Designing a minibinder against a Pirellulaceae acetyltransferase

Target, an acetyltransferase from Pirellulaceae (possibly a single domain): MMARQHCHMVNTTEPRAAKLRCSILKELFGSGGDSVWLEPPFRCDNGTNIYLGEKVYFNFDCVILDVCEVRIGNKVFIAPGVHIYAATHPLDAN

Starting minibinder: SKYYIFEAKGYKSTKVRLDKNVYLVLIYDKDGKPSSGAMQPSDEVESSEEVIRALERGIKEFEEKGDERAKKVVEKMLKSFKEFIKKRFFQ

Predicted structure:
């Protein structure tokens, strides 16, 4: 349950603790977490199937169910409330 | 540099060029309608104002096409991008 613990840690950081969130996400994501900027809350299924390019930005309320691989390119700016369900079957109907 | 925005199974998206240097991905819900998105500035973008103008152009173009859902996605993105700039100055 590494993803639940890391997401909980990210989601309980102080609003300005972007470096702390990045350090947590570096351990969570398969790649690219060393330069990611993320506004909580964030949820994912595994985390390790998420591969980011450099300098990816996540707005708040993003959900990535990475049962299968999810790859995100360099400098991608992700809008609030993006849900990506990378599975053959939905894990969450919402 | 990488110019793909999302590569994932099990969802639909469309990549749209908003301007010479700014790409948009519209993400579709299960009913085939735009519900969210992301954008990718290329390495050739030189300012946040260039990105803002590209987003504003996209809003106008979707309005002219009558695609209200795509328009709302880009409006939300523009608002959040402006807030991002305020937080980071130039990051």
């Amino acid at each position: 349950m590494m993803a639940r613990q890391h997401c909980h840690m990210v989601n309980t950081t102080e609003p300005r603790a972007a470096k702390l969130r990045c350090s947590i996400l570096k351990e969570l994501f398969g790649s690219g977490g060393d330069s990611v900027w993320l506004e909580p809350p964030f949820r994912c299924d595994n985390g390790t199937n998420i591969y980011l390019g450099e300098k990816v930005y996540f707005n708040f309320d993003c959900v990535i169910l990475d049962v299968c691989e999810v790859r995100i390119g360099n400098k991608v700016f992700i809008a609030p409330g993006v849900h990506i369900y990378a599975a053959t079957h939905p894990l969450d109907a919402n | 540099s990488k110019y793909y925005i999302f590569e994932a199974k099990g969802y639909k998206s469309t990549k749209v060029r908003l301007d010479k240097n700014v790409y948009l991905v519209l993400i579709y819900d299960k009913d085939g309608k735009p519900s969210s998105g992301a954008m990718q500035p290329s390495d050739e973008v030189e300012s946040s104002e260039e990105v803002i103008r590209a987003l504003e152009r996209g809003i106008k173009e979707f309005e002219e096409k009558g695609d209200e859902r795509a328009k709302k996605v880009v409006e939300k993105m523009l608002k959040s991008f402006k807030e991002f700039i305020k937080k980071r100055f130039f990051q």

All structures here are computed, and every change in binding reflects a model's assessment of the predicted interface rather than a measurement.

Step 1. The binder receives S1I+K2Q+F84Y. S1 has no steady target contact, K2 rests on target N74, and F84, in helix 2, lies against target Y57 and F77. The variant is predicted to bind worse. Y84 keeps both aromatic partners, but Q2 lets go of N74 and binder Y4 loses a backbone hydrogen bond to target G73. A looser N-terminal loop may be the cost, and the starting design remains the parent sequence.

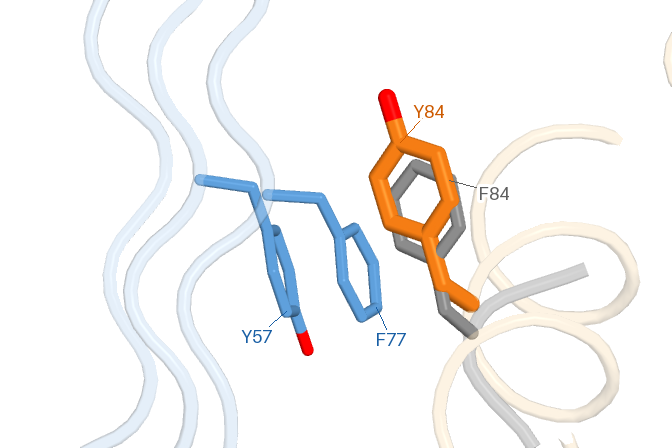
F84Y beside target Y57 and F77, with the old side chain gray, the new one orange and target residues blue. Throughout, dashed lines are the polar contacts of just the one model drawn; the text counts only contacts that most of the models share.

Step 2. Next comes E7I+D43R+R88K, all in binder loops. E7 forms a backbone hydrogen bond with target R71, D43 a salt bridge with target K75, and R88 leans on target W37. The predicted effect is strongly negative, and the model cannot place the binder reliably. D43R puts a positive charge where an acid faced a lysine, so repulsion is plausible, though the swaps are not separated.

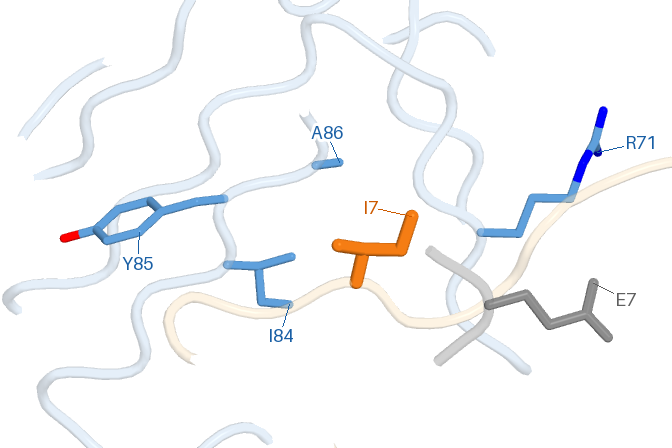
E7I, with the variant laid onto the earlier pose, near target R71, I84, Y85 and A86.

Step 3. F6L+G37H+M77N alters three parts of the binder. Loop residue F6 touches target I72, I78 and I84, G37 in strand 3 bonds to the backbone of target A79, and M77 in helix 2 contacts target F77. This variant is predicted to bind much worse. L6 no longer reaches I78, H37 keeps the backbone bond and presses on A79, and N77 makes no steady contact. A short polar side chain probably covers the target's phenyl ring poorly, and histidine may crowd a site that held glycine.

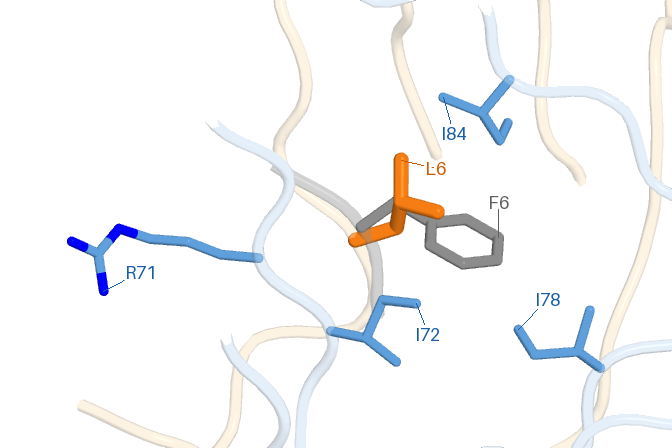
F6L among target R71, I72, I78 and I84.

Step 4. In I5Y+K76E+F81M, binder I5 starts with a backbone hydrogen bond to target G73 and a side-chain contact with target V76. In helix 2, K76 has no steady partner and F81 meets target F77. The predicted effect is large and negative. M81 still meets F77, but the binder shifts, Y5 only grazes target I84, and the loop's backbone bonds to G73 and R71 disappear. Tyrosine may be a poor fit for the space beside V76.

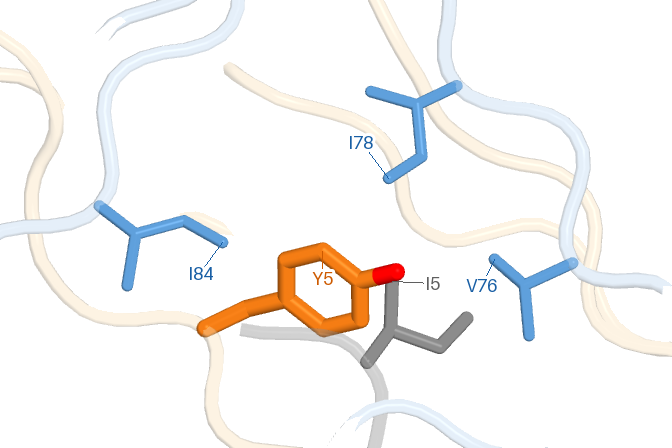
I5Y, with the old binder laid onto the new pose, near target V76, I78 and I84.

Step 5. The swaps are A38V+F81L. Binder A38, in strand 3, sits against target I78, and binder F81 against target F77. The pair is predicted to bind much worse, with no dependable docked structure. A38 lies between two residues that hydrogen-bond to the target backbone, so valine's extra methyl groups might push the chains apart. The loss of the ring at 81 could also matter.

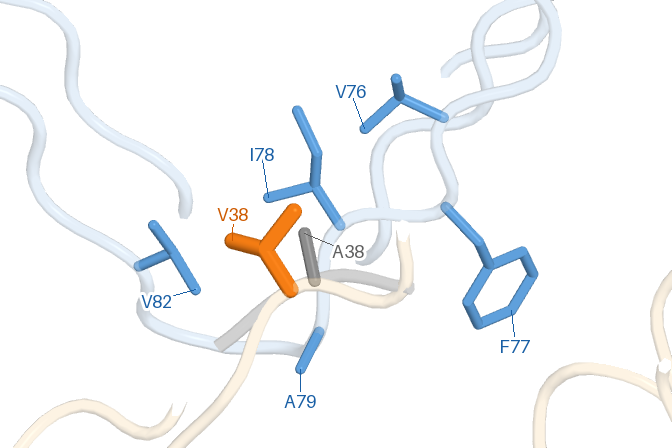
A38V with target V76, F77, I78, A79 and V82.

Step 6. A38V+D43T+F81M changes the binder's contacts with target I78, K75 and F77, respectively. Again the predicted effect is strongly negative and the binder's position is unresolved. The recurrence casts suspicion on A38V, but both variants carrying it also lack an aromatic residue at 81, and this one gives up the acid facing K75.

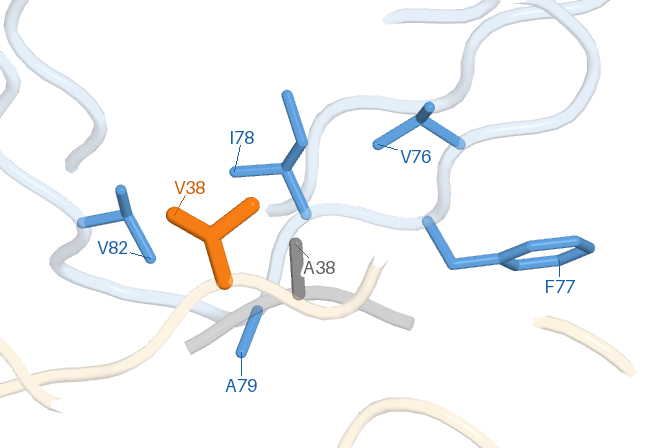
A38V alongside target V76 through A79 and V82.

Step 7. The binder now takes I5W+E7Q+Q40T. I5 engages target G73 and V76, and E7 bonds to the backbone of target R71. Q40, in strand 3, touches V76 and hydrogen-bonds to the backbone of target N74. The result is predicted to bind much worse. W5 makes only glancing contacts, and Q7 pairs with target H83 instead of R71, suggesting that the bulky indole displaces the loop. T40 keeps V76 but seems too short to reach N74.

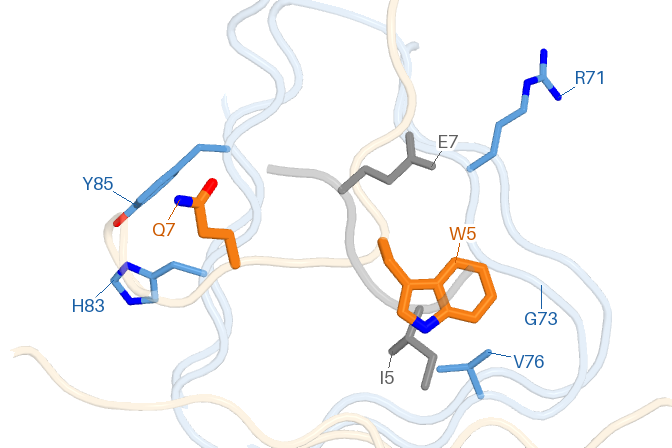
I5W and E7Q, with the old binder laid onto the new pose, near target R71, G73, V76, H83 and Y85.

Step 8. E7R+M39F+K87R involves the binder's loop, strand 3 and helix 2. E7 bonds to the backbone of target R71, M39 meets target F77 through both backbone and side chain, and K87 forms a salt bridge with target E39. The variant is predicted to bind better and becomes the parent sequence. All those interactions survive, R87 adds a hydrogen bond to target Y57, and binder M77 moves from F77 to target A79. Ring-to-ring packing at 39 and arginine's additional hydrogen-bond donors are both plausible contributors.

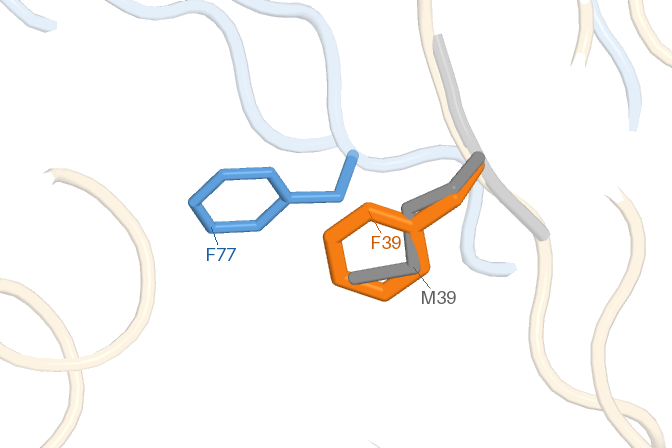
M39F beside target F77.

Step 9. Y4A+I5M changes neighbors in the binder's N-terminal loop. Y4 spreads over target R71, I72 and G73, while I5 engages target G73 and V76. The predicted effect is negative. The binder moves, A4 takes over the backbone bond to R71 from binder R7, and M5 merely brushes target I84. Binder F6 also leaves target I72 and I78. The two original side chains probably help hold the loop in register.

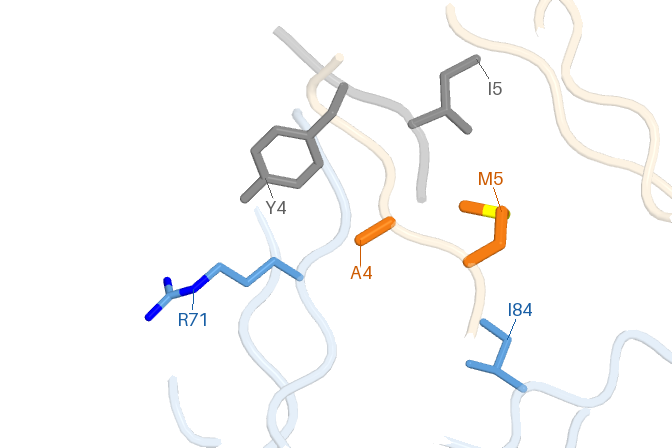
Y4A and I5M, with the old binder laid onto the new pose, near target R71 and I84.

Step 10. R7E+F39M+V73I restores two starting residues and alters helix 2. Binder R7 bonds to the backbone of target R71, F39 engages target F77, and V73 has no steady contact. This combination is predicted to bind worse. E7 and M39 keep the same partners, while binder I27 loses target V82 and binder P41 loses target K75. Since R87 is still present, R7 or F39 may account for some of the earlier gain, although V73I clouds the comparison.

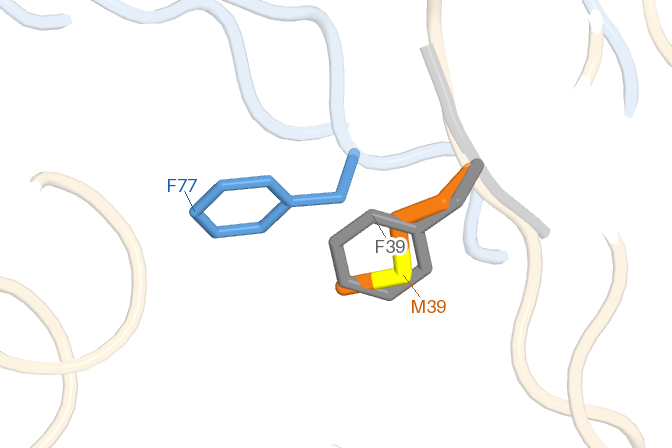
F39M next to target F77.

Step 11. With Y11M+F39Y+M77W, the swaps fall on binder loop residue Y11, which touches target I84, on F39, which touches target F77, and on M77, which touches target A79. The predicted effect is sharply negative, and no trustworthy complex emerges. Enlarging both 39 and 77 may overfill the region around F77 and A79, but there are no contacts to confirm this.

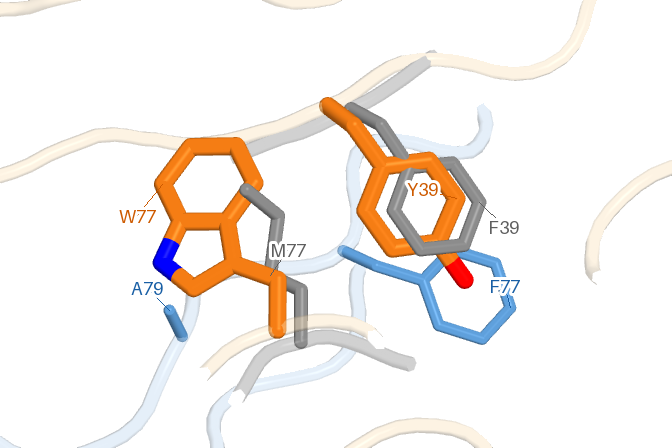
F39Y and M77W with target F77 and A79.

Step 12. I5M+F39K+R87T replaces binder residues that engage target G73 and V76 (I5), F77 (F39), and E39 and Y57 (R87). The variant is predicted to bind much worse, and its placement is uncertain. Lysine would bring a charge to a nonpolar ring, and threonine cannot form the salt bridge. Either could add to any disturbance of the loop.

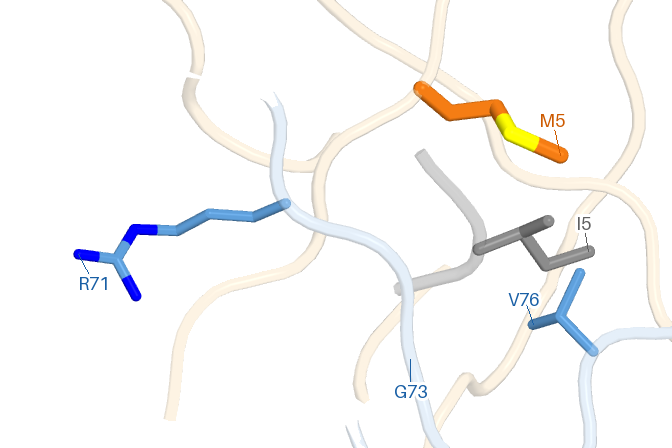
I5M, with the variant laid onto the earlier pose, near target R71, G73 and V76.

Step 13. I5V+A8P stays within the binder's N-terminal loop, where I5 holds target G73 and V76 and A8 touches target V70. The predicted effect is strongly negative. The binder settles differently, both new residues make only faint contacts, and binder Y4 leaves target R71 and G73. Proline restricts the backbone and may prevent the loop from following the target strand, so valine cannot be judged alone.

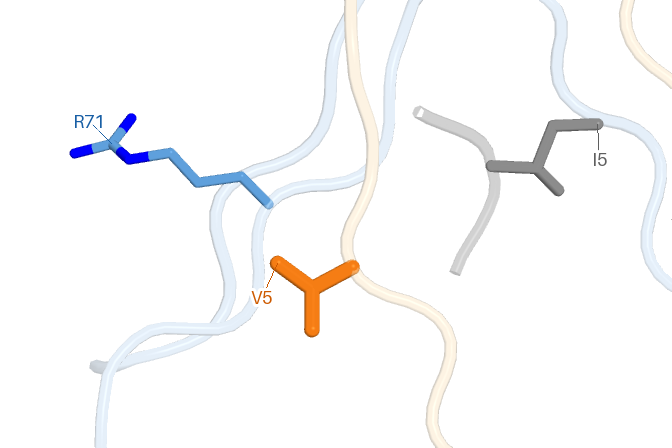
I5V, with the old binder laid onto the new pose, near target R71.

Step 14. In R7E+S35K+S80E, binder R7 begins bonded to the backbone of target R71, and S35 in strand 3 has no steady partner. S80, in helix 2, hydrogen-bonds to target N59 and touches target F77. This set is predicted to bind worse. E7 keeps the backbone bond, while E80 lies against target N59, F60 and P80 without the hydrogen bond. A small hydroxyl side chain may suit this spot better than a long acid.

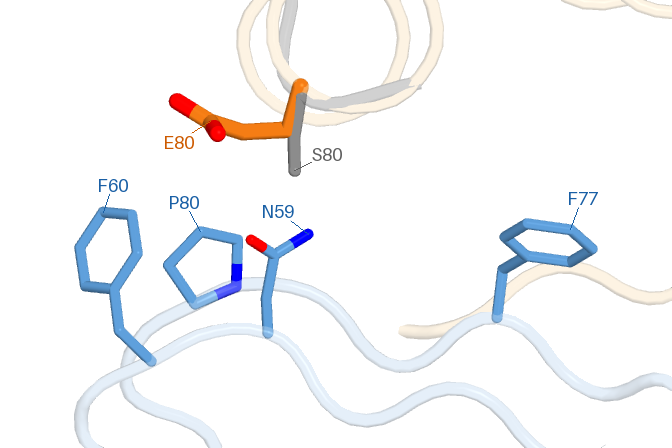
S80E with target N59, F60, F77 and P80.

Step 15. R7Q+Y11V+F39L shrinks the binder residues facing target R71, I84 and F77, respectively. The predicted effect is negative. Q7 and L39 preserve their contacts, but V11 only skims target I84, Y85 and A86. Binder F6 also loses target I72 and I78, and binder I27 loses target V82. Thinner coverage of this hydrophobic surface is a likely reason.

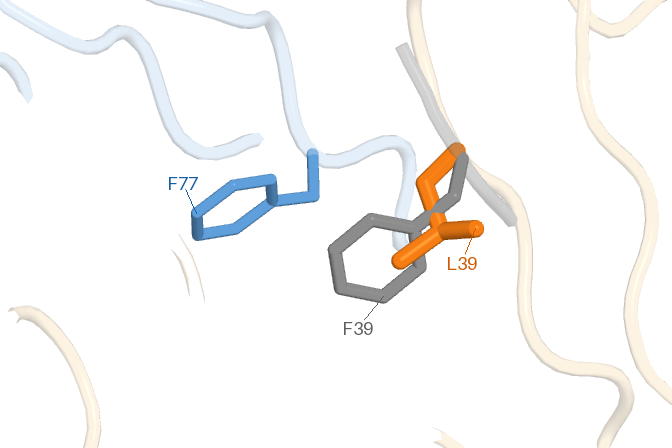
F39L against target F77.

Step 16. F6I+M77L replaces binder F6, which touches target I72, I78 and I84, and binder M77, which touches target A79. The pair is predicted to bind better and is carried forward as the parent sequence. I6 keeps I72 and I84, while L77 covers both A79 and target F77. Leucine may fill that nonpolar site more snugly, though its share is not isolated. I6 gives up I78 just as L6 did, so that loss alone is unlikely to explain step 3.

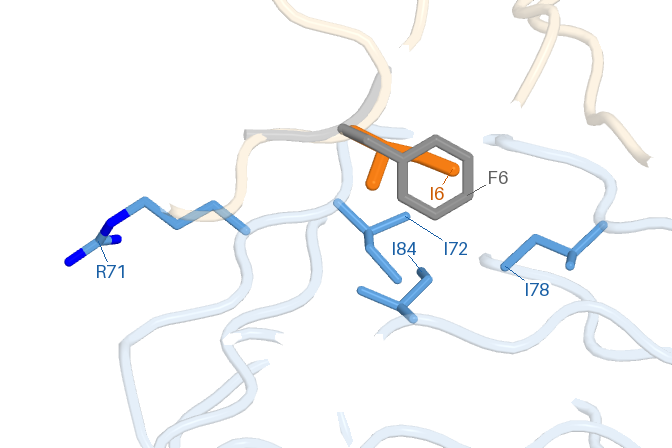
F6I among target R71, I72, I78 and I84.

Step 17. The swaps are A8M+Q40T. Binder A8 rests on target V70, and Q40 touches target V76 while bonding to the backbone of target N74. Together they are predicted to bind much worse. The binder shifts, M8 just grazes target H83 and Y85, and T40 again lacks the N74 bond. Binder I5 and R7 lose their backbone bonds too, suggesting that the loop needs a small residue at 8, support from Q40, or both.

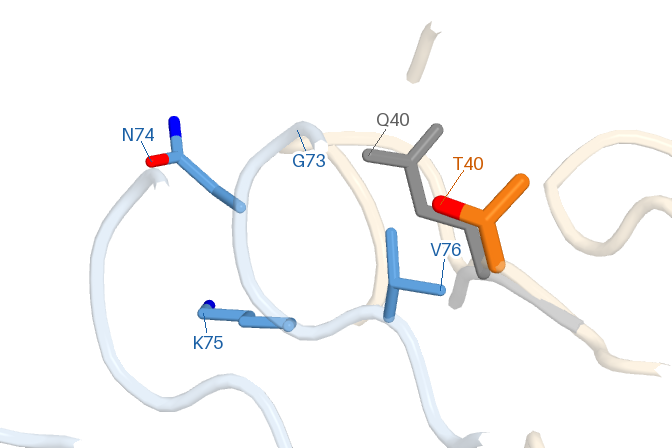
Q40T with target G73, N74, K75 and V76.

Step 18. F81Y+F84M+F89I changes the binder's C-terminal region. In helix 2, F81 touches target F77, and F84 touches target Y57 and F77. F89, in the following loop, has no steady contact. The predicted effect is positive, making this the parent sequence. Y81 and M84 keep their partners, I89 reaches target W37 and Y57, and binder F90 settles on W37 and target K55. Binder S80 bonds to target N59, while R87 loses its bond to Y57. The added hydrophobic contact from the tail probably outweighs that loss.

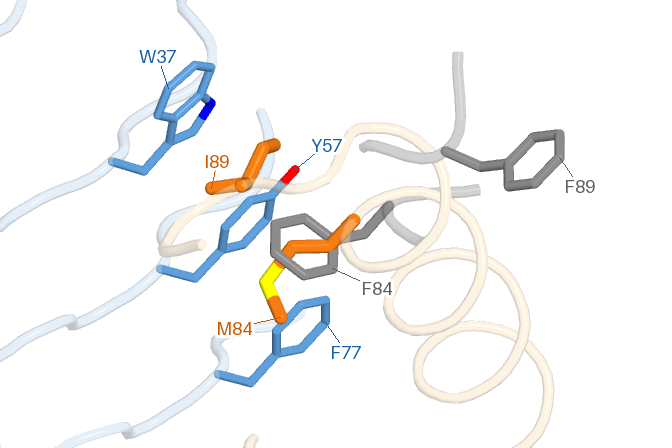
F84M and F89I with target W37, Y57 and F77.

Step 19. P34A+S80E+R88G changes two binder loop residues without steady contacts, plus S80, which bonds to target N59 and touches target F77. The variant is predicted to bind much worse and is not kept. E80 retains F77 but again lacks the N59 bond. The binder shifts, loosening its N-terminal loop from target I72 and G73. Removing a proline and adding a glycine may also make the binder too flexible, which the contacts cannot establish.

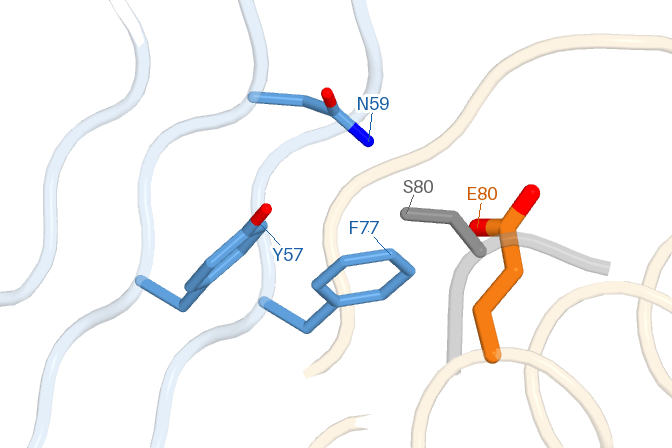
S80E near target Y57, N59 and F77.

The best design comes from step 18. It carries F6I+E7R+M39F+M77L+F81Y+F84M+K87R+F89I, has a confidently modelled interface, and is predicted to bind much better than the start.

Final minibinder: SKYYIIRAKGYKSTKVRLDKNVYLVLIYDKDGKPSSGAFQPSDEVESSEEVIRALERGIKEFEEKGDERAKKVVEKLLKSYKEMIKRRIFQ

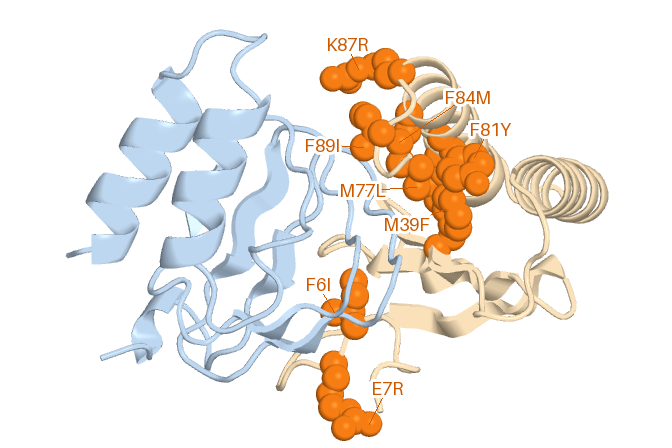
The whole final complex, with the target pale blue, the binder pale orange and side chains that differ from the start as orange spheres.

The predictions favor a binder that pairs with this target's exposed backbone and covers the hydrophobic side chains around it. Binder residues 4, 5 and 7 bond to target G73 and R71, and residues 37 and 39 to target A79 and F77. Supporting these bonds, the favored pattern has aromatics at binder 4 and 11, isoleucine at 5 and 6, small residues at 8, 37 and 38, and glutamine at 40 to reach target N74.

Around target F77, the predictions favor binder F39, L77, Y81 and M84, with I89 and F90 extending the nonpolar cover to target W37 and Y57. The preferred polar contacts are binder D43 with target K75, binder R87 with target E39, and binder S80 with target N59.

Changes to avoid include replacing binder I5, enlarging A8, G37 or A38, shortening Q40, placing glutamate at 80, removing either salt bridge, and putting strongly polar residues at 39 or 77. Every swap is tested in combination, so these preferences are inferences, firmest where a pattern recurs.